The target is a DUF1343 domain-containing protein from Bacteroidota.

Target sequence: MDAVVFDIQDVGARFYTYISTMHYVMEACAANGKEFIVLDRPNPNDYVDGPVRRKGFESFVGMHPIPVLHGLTVGELARMINGEKWLNTADTCHLQVVTMEHWRHGDACHLPVKPSPNLPNPQAVRLYPSLCLFEGTIVSVGRGTDFPFQVLGCPDAKYGTFQFTPVSLPGFDANPLQKDKRCYGIDLREMPFEGGFSLRFLLDFYRKAGKDRRAFFSRPEWFDLLAGSGELRRQITGGMTEKEIRASWQPELKAYRQMRKKYLLYEER

Starting nanobody, numbered sequentially: QVQLVESGGGLVQAEGSLRLSCLVSGDTFITANLGWYRQAPGKQREFVARILVTGSTTYADSVRGRFTISKDNSKKTLYLQMGSLQPEDTAVYYCRLFGPDDYWGQGTQVTVSS

The predicted pose of the binder on its target:
Amino acid sequence: MDAVVFDIQDVGARFYTYISTMHYVMEACAANGKEFIVLDRPNPNDYVDGPVRRKGFESFVGMHPIPVLHGLTVGELARMINGEKWLNTADTCHLQVVTMEHWRHGDACHLPVKPSPNLPNPQAVRLYPSLCLFEGTIVSVGRGTDFPFQVLGCPDAKYGTFQFTPVSLPGFDANPLQKDKRCYGIDLREMPFEGGFSLRFLLDFYRKAGKDRRAFFSRPEWFDLLAGSGELRRQITGGMTEKEIRASWQPELKAYRQMRKKYLLYEER
Amino acid sequence: QVQLVESGGGLVQAEGSLRLSCLVSGDTFITANLGWYRQAPGKQREFVARILVTGSTTYADSVRGRFTISKDNSKKTLYLQMGSLQPEDTAVYYCRLFGPDDYWGQGTQVTVSS
Repeated sequence: MDAVVFDIQDVGARFYTYISTMHYVMEACAANGKEFIVLDRPNPNDYVDGPVRRKGFESFVGMHPIPVLHGLTVGELARMINGEKWLNTADTCHLQVVTMEHWRHGDACHLPVKPSPNLPNPQAVRLYPSLCLFEGTIVSVGRGTDFPFQVLGCPDAKYGTFQFTPVSLPGFDANPLQKDKRCYGIDLREMPFEGGFSLRFLLDFYRKAGKDRRAFFSRPEWFDLLAGSGELRRQITGGMTEKEIRASWQPELKAYRQMRKKYLLYEER
Repeated sequence: QVQLVESGGGLVQAEGSLRLSCLVSGDTFITANLGWYRQAPGKQREFVARILVTGSTTYADSVRGRFTISKDNSKKTLYLQMGSLQPEDTAVYYCRLFGPDDYWGQGTQVTVSS
């Protein structure tokens, strides 16, 4: 094989593993003298927001020191990976990006192909960056239902009035969090949501946990890998507001925005 | 399914060395988050060392400079090289693979005599 072609619809979030797979394919191409070709696609979460992944928190859900929402297409991200020399190899990857026509950062995104079975529609894709961190907590995001990443709930009525029961869905999610338990929470399927990365859901559920807050982060190491550091969890347990937490991101986001400019292939709207 | 099997434990004199191995079955070794933990009698399990998917390592303060974590992707094996061992290092050592799910090995006993 003289070239490898990457043609996958990403969702634009650091912890969505398609970009980590791309990283390994790029390393393999560099190591074997193969050309790597990206057929570029829109980023449906085209923002720059959230905490930057810090040293010591590298994982398959956070391979690059970028914010949760990186504001890049996969083609642009491949250029950044190459240009910042993030591949674990002495050589750069021989990269070609086939650009989109008539697309700019900020354009509305219509996805012709859903990214995965658990992200079945545009609402789930928009909510995903703000809900994925719950996967390190006691809170179900609706895996094992017909509406994954569109609901939140726990088996305690204090969390809300909307009810759902996750069940085994062979081929989708055989053992979802809170399986066979009636969960109470909120229905986000038709809630207007502007997009971006919001902490309001996570902070709301943490507050509602009340006396159960000590057990809220059921998988704290996994939460921290998704968040890109231990800082967010410490800020939440320490009682910081969303405004204060977001302010703490700004120095690293400013530096990231400058680095990002070098790799853009499309105008910003 | 993922299974983790530790080996290499045993009895060693203070200031001695020991190398632990953890063989990981399954198809996710290369993308896995891997680590070593230990539990001394009457104490809670504690973090020892972690190796990230990129090869970057993190150590507990109590072992930094004495222990080295590493992995061999071709053998699907995680290692812990333990040097300058002291009696307080006596514990059952567990290997861990964590991510969307959490997997632990059975543990291997390390006993450091004075």

All structures and binding changes here are computed predictions, not measurements.

Q: Is Ser56Lys, in the binder's CDR2, predicted to improve binding or be a liability?

A: It is a predicted liability, and the starting design stays. Neither version settles into a reliable pose, so contacts cannot explain the difference.

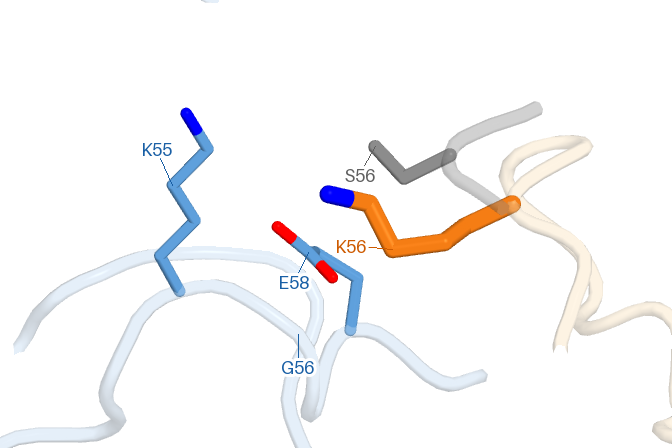
Ser56Lys (old side chain gray, new orange) is shown with target Lys55, Gly56 and Glu58 (blue). Dashes in these pictures mark polar contacts in a single prediction; the discussion ignores those that don't recur across predictions.

Q: Would the Ser56Arg variant be expected to lose grip on the target?

A: No, its predicted grip tightens greatly, making it the current lead. A defined pose emerges, with Arg56 lying against target Lys55, despite their like charges, and salt-bridging target Glu58. Since lysine does not help, arginine's reach and flat guanidinium group probably matter beyond charge alone.

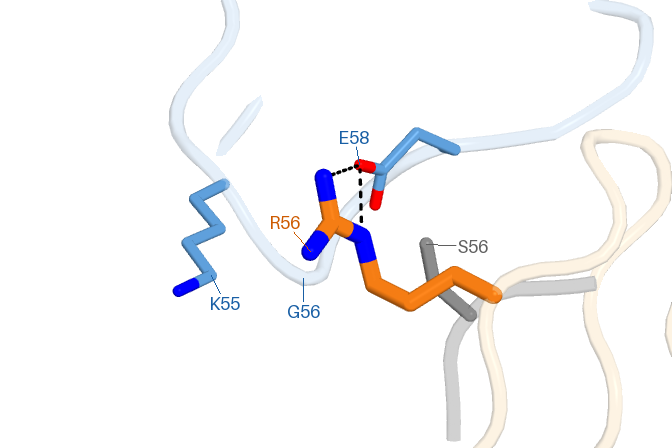
Ser56Arg is shown with target Lys55, Gly56 and Glu58.

Q: Does Ala32Gly/Gly99Asn/Pro100Arg give the target a stronger predicted partner?

A: Yes, and all three changes carry forward. In CDR3, Arg100 keeps proline's contacts with target Arg219 and Trp222 and adds a salt bridge to Asp173, plausibly offsetting its closeness to target Arg143. Asn99 adds packing on target Trp222, while Gly32 in CDR1 makes no lasting contact. No change can be credited separately.

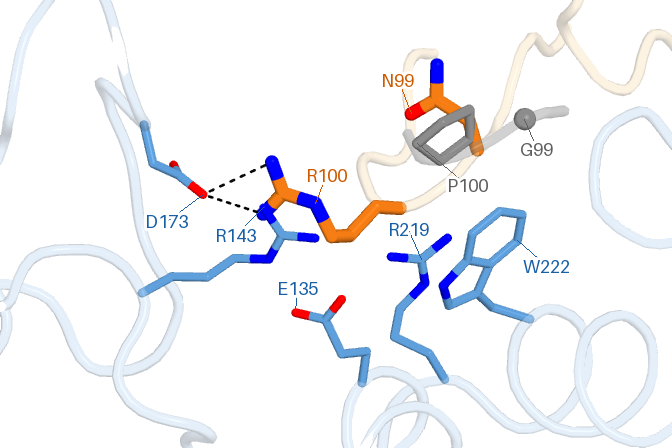
Pro100Arg and Gly99Asn are shown with target Arg143, Asp173, Arg219 and Trp222.

Q: Does Arg56Ser/Arg100Gln/Asp101Gln tighten or loosen the modelled complex?

A: It loosens it. Ser56 no longer reaches target Lys55, and Gln100 keeps the backbone hydrogen bond to target Arg219 but loses the salt bridge and packing. New bonds, including Gln101's to the backbone of target Asn175, apparently do not compensate.

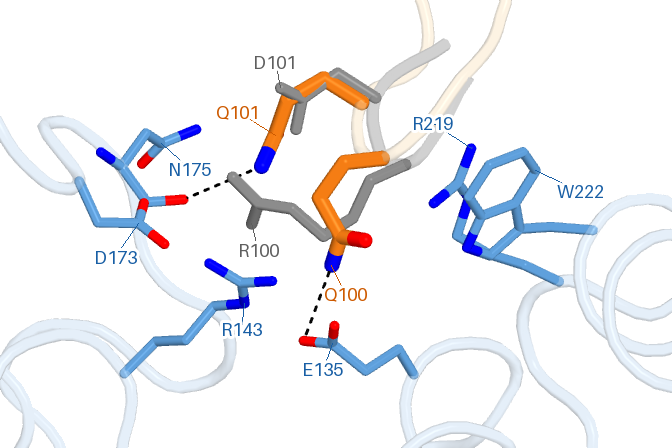
Arg100Gln and Asp101Gln are shown with target Asp173, Asn175, Arg219 and Trp222.

Q: Should Ile30Asp/Arg56Trp/Phe98Tyr help or hurt predicted binding?

A: It hurts badly, leaving no dependable pose. In the current lead, Ile30 rests on target Tyr24, and Phe98 on target Glu221, Trp222 and Leu225. Added polarity may suit these largely hydrophobic contacts poorly, but Arg56 goes too, so the cause is unresolved.

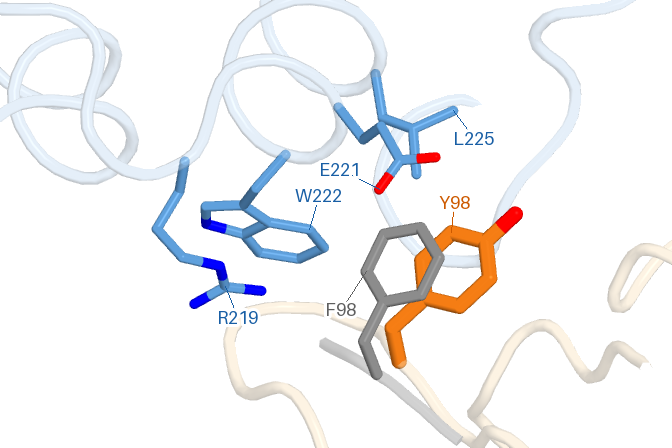
Phe98Tyr, laid onto the earlier design's pose, is shown with target Glu221, Trp222 and Leu225.

Q: Would Ile30Tyr loosen the predicted grip?

A: No, it stays about the same, and the current lead stands. This CDR1 position trades packing against target Tyr24 for a backbone hydrogen bond to it. Binder Asn99 also loses its contacts, suggesting they are dispensable.

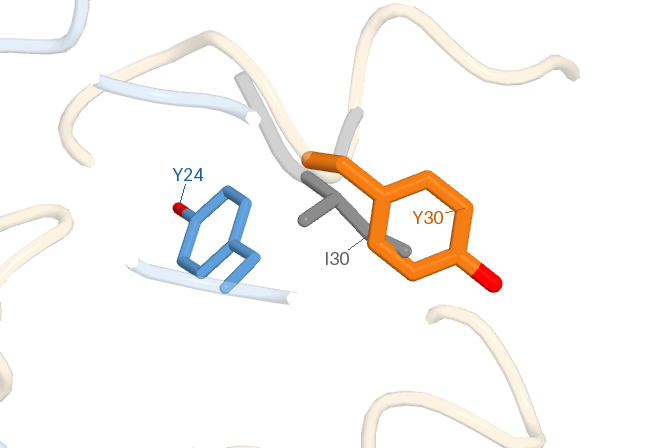
Ile30Tyr is shown with target Tyr24.

Q: Is Arg50Lys/Arg100Asn expected to make a stronger partner?

A: No, a much weaker one, with no reliable modelled pose. Asparagine is too short and lacks the charge to reproduce Arg100's bridge to target Asp173. Arg50, in CDR2, has no persistent target contact to lose, but its replacement may also contribute.

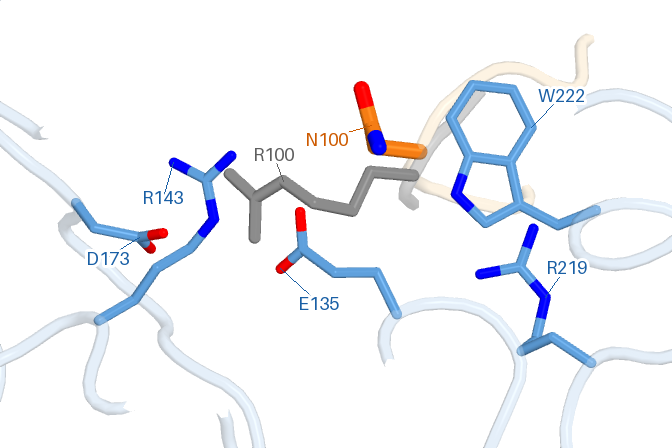
Arg100Asn, laid onto the earlier design's pose, is shown with target Arg143, Asp173 and Trp222.

Q: In the model, does Leu52Phe/Arg56His tighten or loosen the complex?

A: Neither; it is essentially unchanged, and the pair is not kept. Phe52 covers target Gly56 and Glu58 as leucine does. His56 exchanges contact with target Lys55 for a hydrogen bond to Glu58, suggesting that another donor can serve here, at least alongside Phe52.

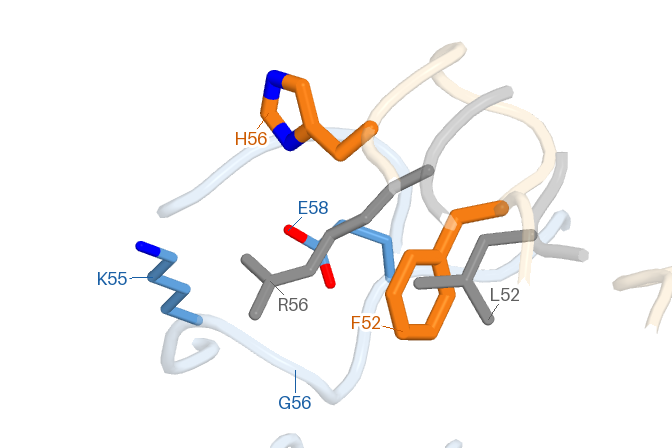
Leu52Phe and Arg56His are shown with target Lys55, Gly56 and Glu58.

Q: Is Asn33Phe/Leu52Tyr a predicted improvement or a liability?

A: It is a large liability. Phe33 leans on target Leu225, which asparagine only grazes, and Tyr52 keeps leucine's contacts. Binder Thr54 loses its bond to target Asn88, but that also happens with the neutral Leu52Phe/Arg56His, so the contacts leave this drop unexplained.

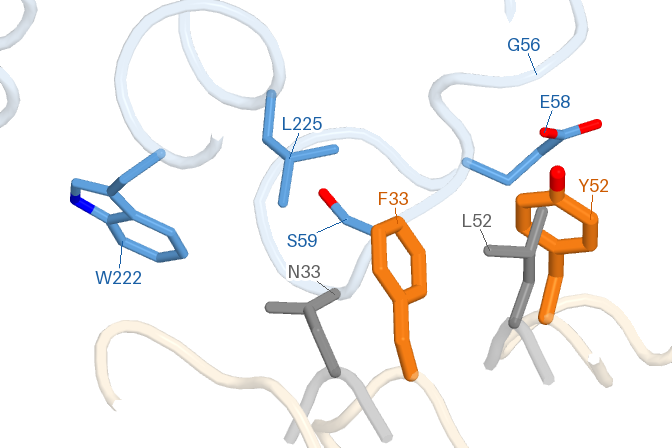
Leu52Tyr and Asn33Phe are shown with target Gly56, Glu58 and Leu225.

Q: Would Thr31Phe/Phe98Glu/Asn99Leu cost the binder its modelled grip?

A: Yes, the predicted grip loosens sharply. Phe31 touches target Phe60 as threonine does, and Leu99 loses the backbone bond to target Arg219. Glu98 gives up the ring's packing and puts a negative charge beside target Glu221, a likely though unisolated cause.

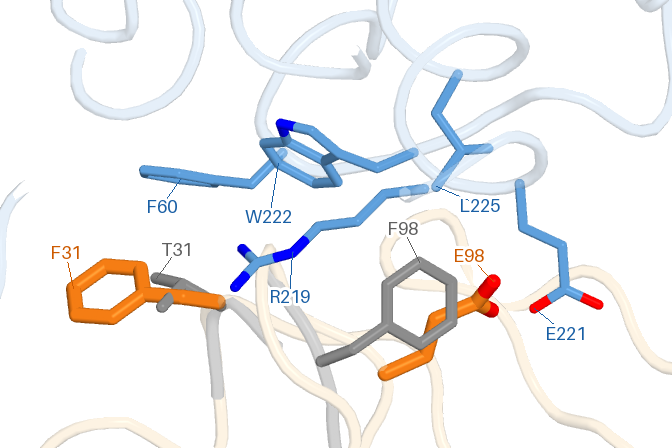
Phe98Glu and Thr31Phe are shown with target Phe60, Glu221, Trp222 and Leu225.

Q: Does Thr54His/Arg56Trp/Asp101Trp offer the target a stronger computed partner?

A: No, a far weaker one. His54 swaps threonine's backbone bond to target Asn88 for hydrogen bonds to His23 and Glu27. Trp56 moves from target Lys55 onto Glu58, and Trp101 reaches target Asn175 and Pro176. These added contacts do not explain the decline, though the extra bulk may fit poorly.

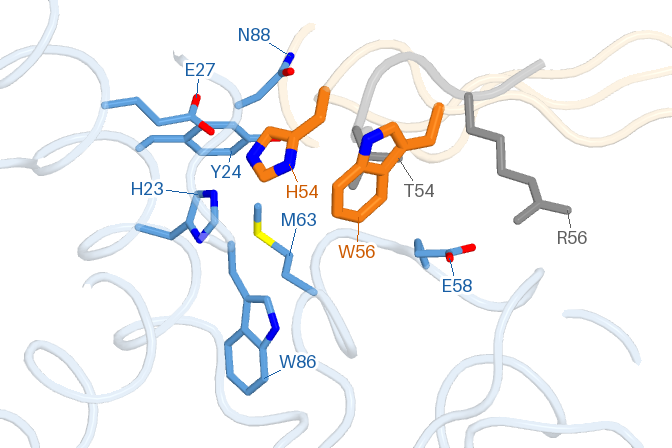
Thr54His and Arg56Trp are shown with target His23, Glu27, Glu58 and Asn88.

Q: Does Arg100Val tighten or loosen the computed complex?

A: It loosens it greatly. Valine still touches target Trp222 but loses the Asp173 salt bridge, the Arg143 packing and the Arg219 backbone bond. This lone change suggests that hydrophobic contact is not enough here.

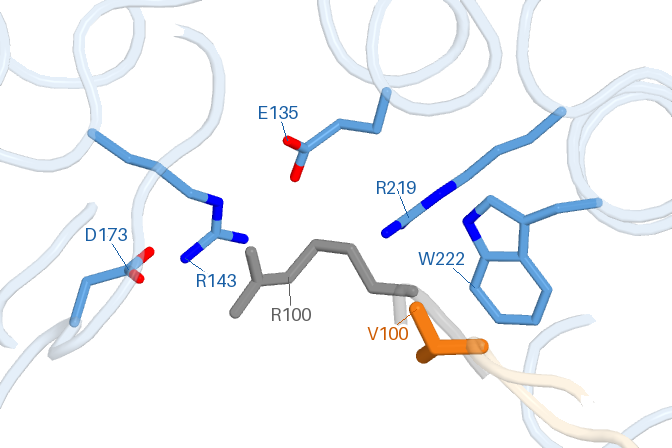
Arg100Val is shown with target Arg143, Asp173, Arg219 and Trp222.

Q: Is Arg50Phe predicted to benefit binding or harm it?

A: It does severe harm. Neither residue touches the target consistently, yet binder Asn99 and Arg100 both lose their backbone bonds to target Arg219. Arg50 may support the CDR3 arrangement indirectly.

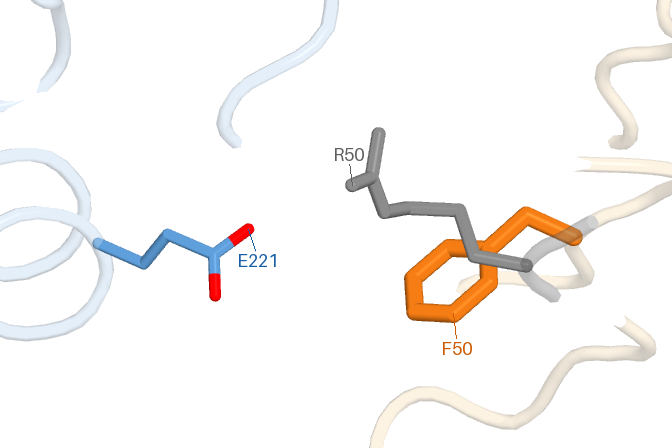
Arg50Phe is shown with target Glu221.

Q: Would Arg56Tyr/Asp102Asn be expected to lose hold of the target?

A: Yes, its predicted hold is much looser. Tyr56 lies against target Lys55 and Gly56 without bonding to Glu58, and Asn102 loses aspartate's faint contact with target Arg219. Binder Arg100's bridge to target Asp173 also disappears, which may contribute.

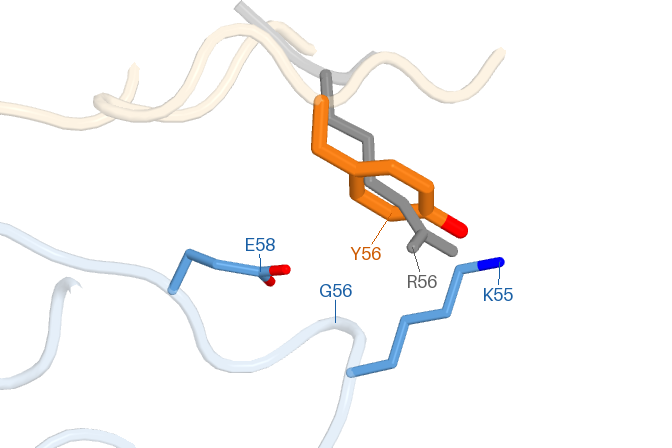
Arg56Tyr is shown with target Lys55, Gly56 and Glu58.

Q: Does Phe98Leu/Asn99Gly make a stronger predicted partner than the current lead?

A: Yes, and it takes over. Leu98 keeps only the contact with target Leu225, and the restored Gly99 only the backbone bond to target Arg219. Meanwhile, binder Ile30 and Asn33 gain hydrogen bonds to target Tyr24 and Glu58. Smaller side chains may seat the loops better, though the two changes are not separated.

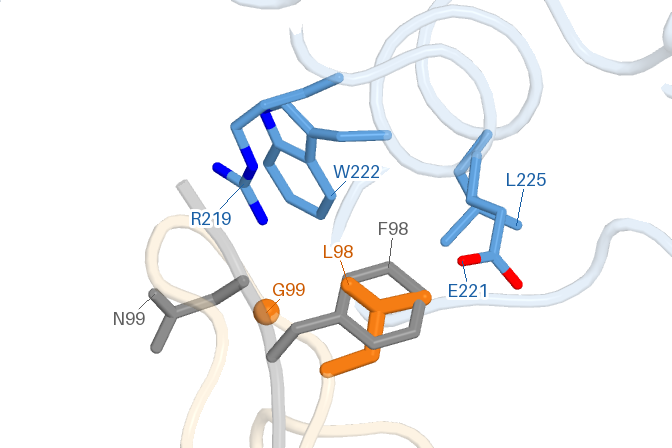
Phe98Leu and Asn99Gly are shown with target Arg219, Glu221, Trp222 and Leu225.

Q: Does Thr31Met tighten or loosen the predicted complex?

A: Neither, so Thr31 stays. Both side chains rest on target Phe60, and methionine's extra length seems to add nothing.

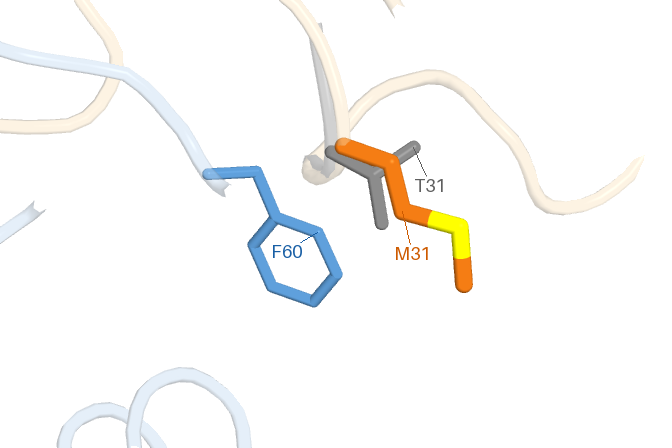
Thr31Met is shown with target Phe60.

The best design is Ala32Gly/Ser56Arg/Phe98Leu/Pro100Arg, with a confidently modelled interface and far better predicted binding than the start.

Final sequence: QVQLVESGGGLVQAEGSLRLSCLVSGDTFITGNLGWYRQAPGKQREFVARILVTGRTTYADSVRGRFTISKDNSKKTLYLQMGSLQPEDTAVYYCRLLGRDDYWGQGTQVTVSS

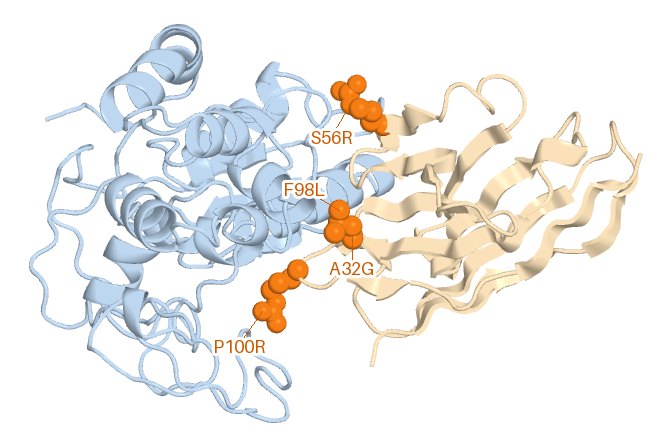
The final complex shows the target in pale blue, the binder in pale orange and side chains differing from the start as orange spheres.

The predictions favor two binder arginines reaching target acids: Arg56 to Glu58, and Arg100 to Asp173 beside Trp222. Histidine is tolerated at 56 when paired with Phe52. Binder Arg96, never varied, adds a salt bridge to target Glu221.

Around these, the predictions favor modest side chains. Binder Leu98 meets target Leu225, and Gly99 bonds through its backbone to Arg219. Binder Ile30 and Thr31 cover target Tyr24 and Phe60, though both positions accept larger residues. Binder Asn33, Leu52, Val53 and Thr54 line the target's stretch from Glu58 to Met63.

The predictions disfavor lysine at binder position 56, valine at 100 and phenylalanine at 50, despite Arg50's lack of steady contact. Tryptophan or tyrosine at 56, glutamate at 98 and neutral amides at 100 also look worth avoiding, although they appear only alongside other changes.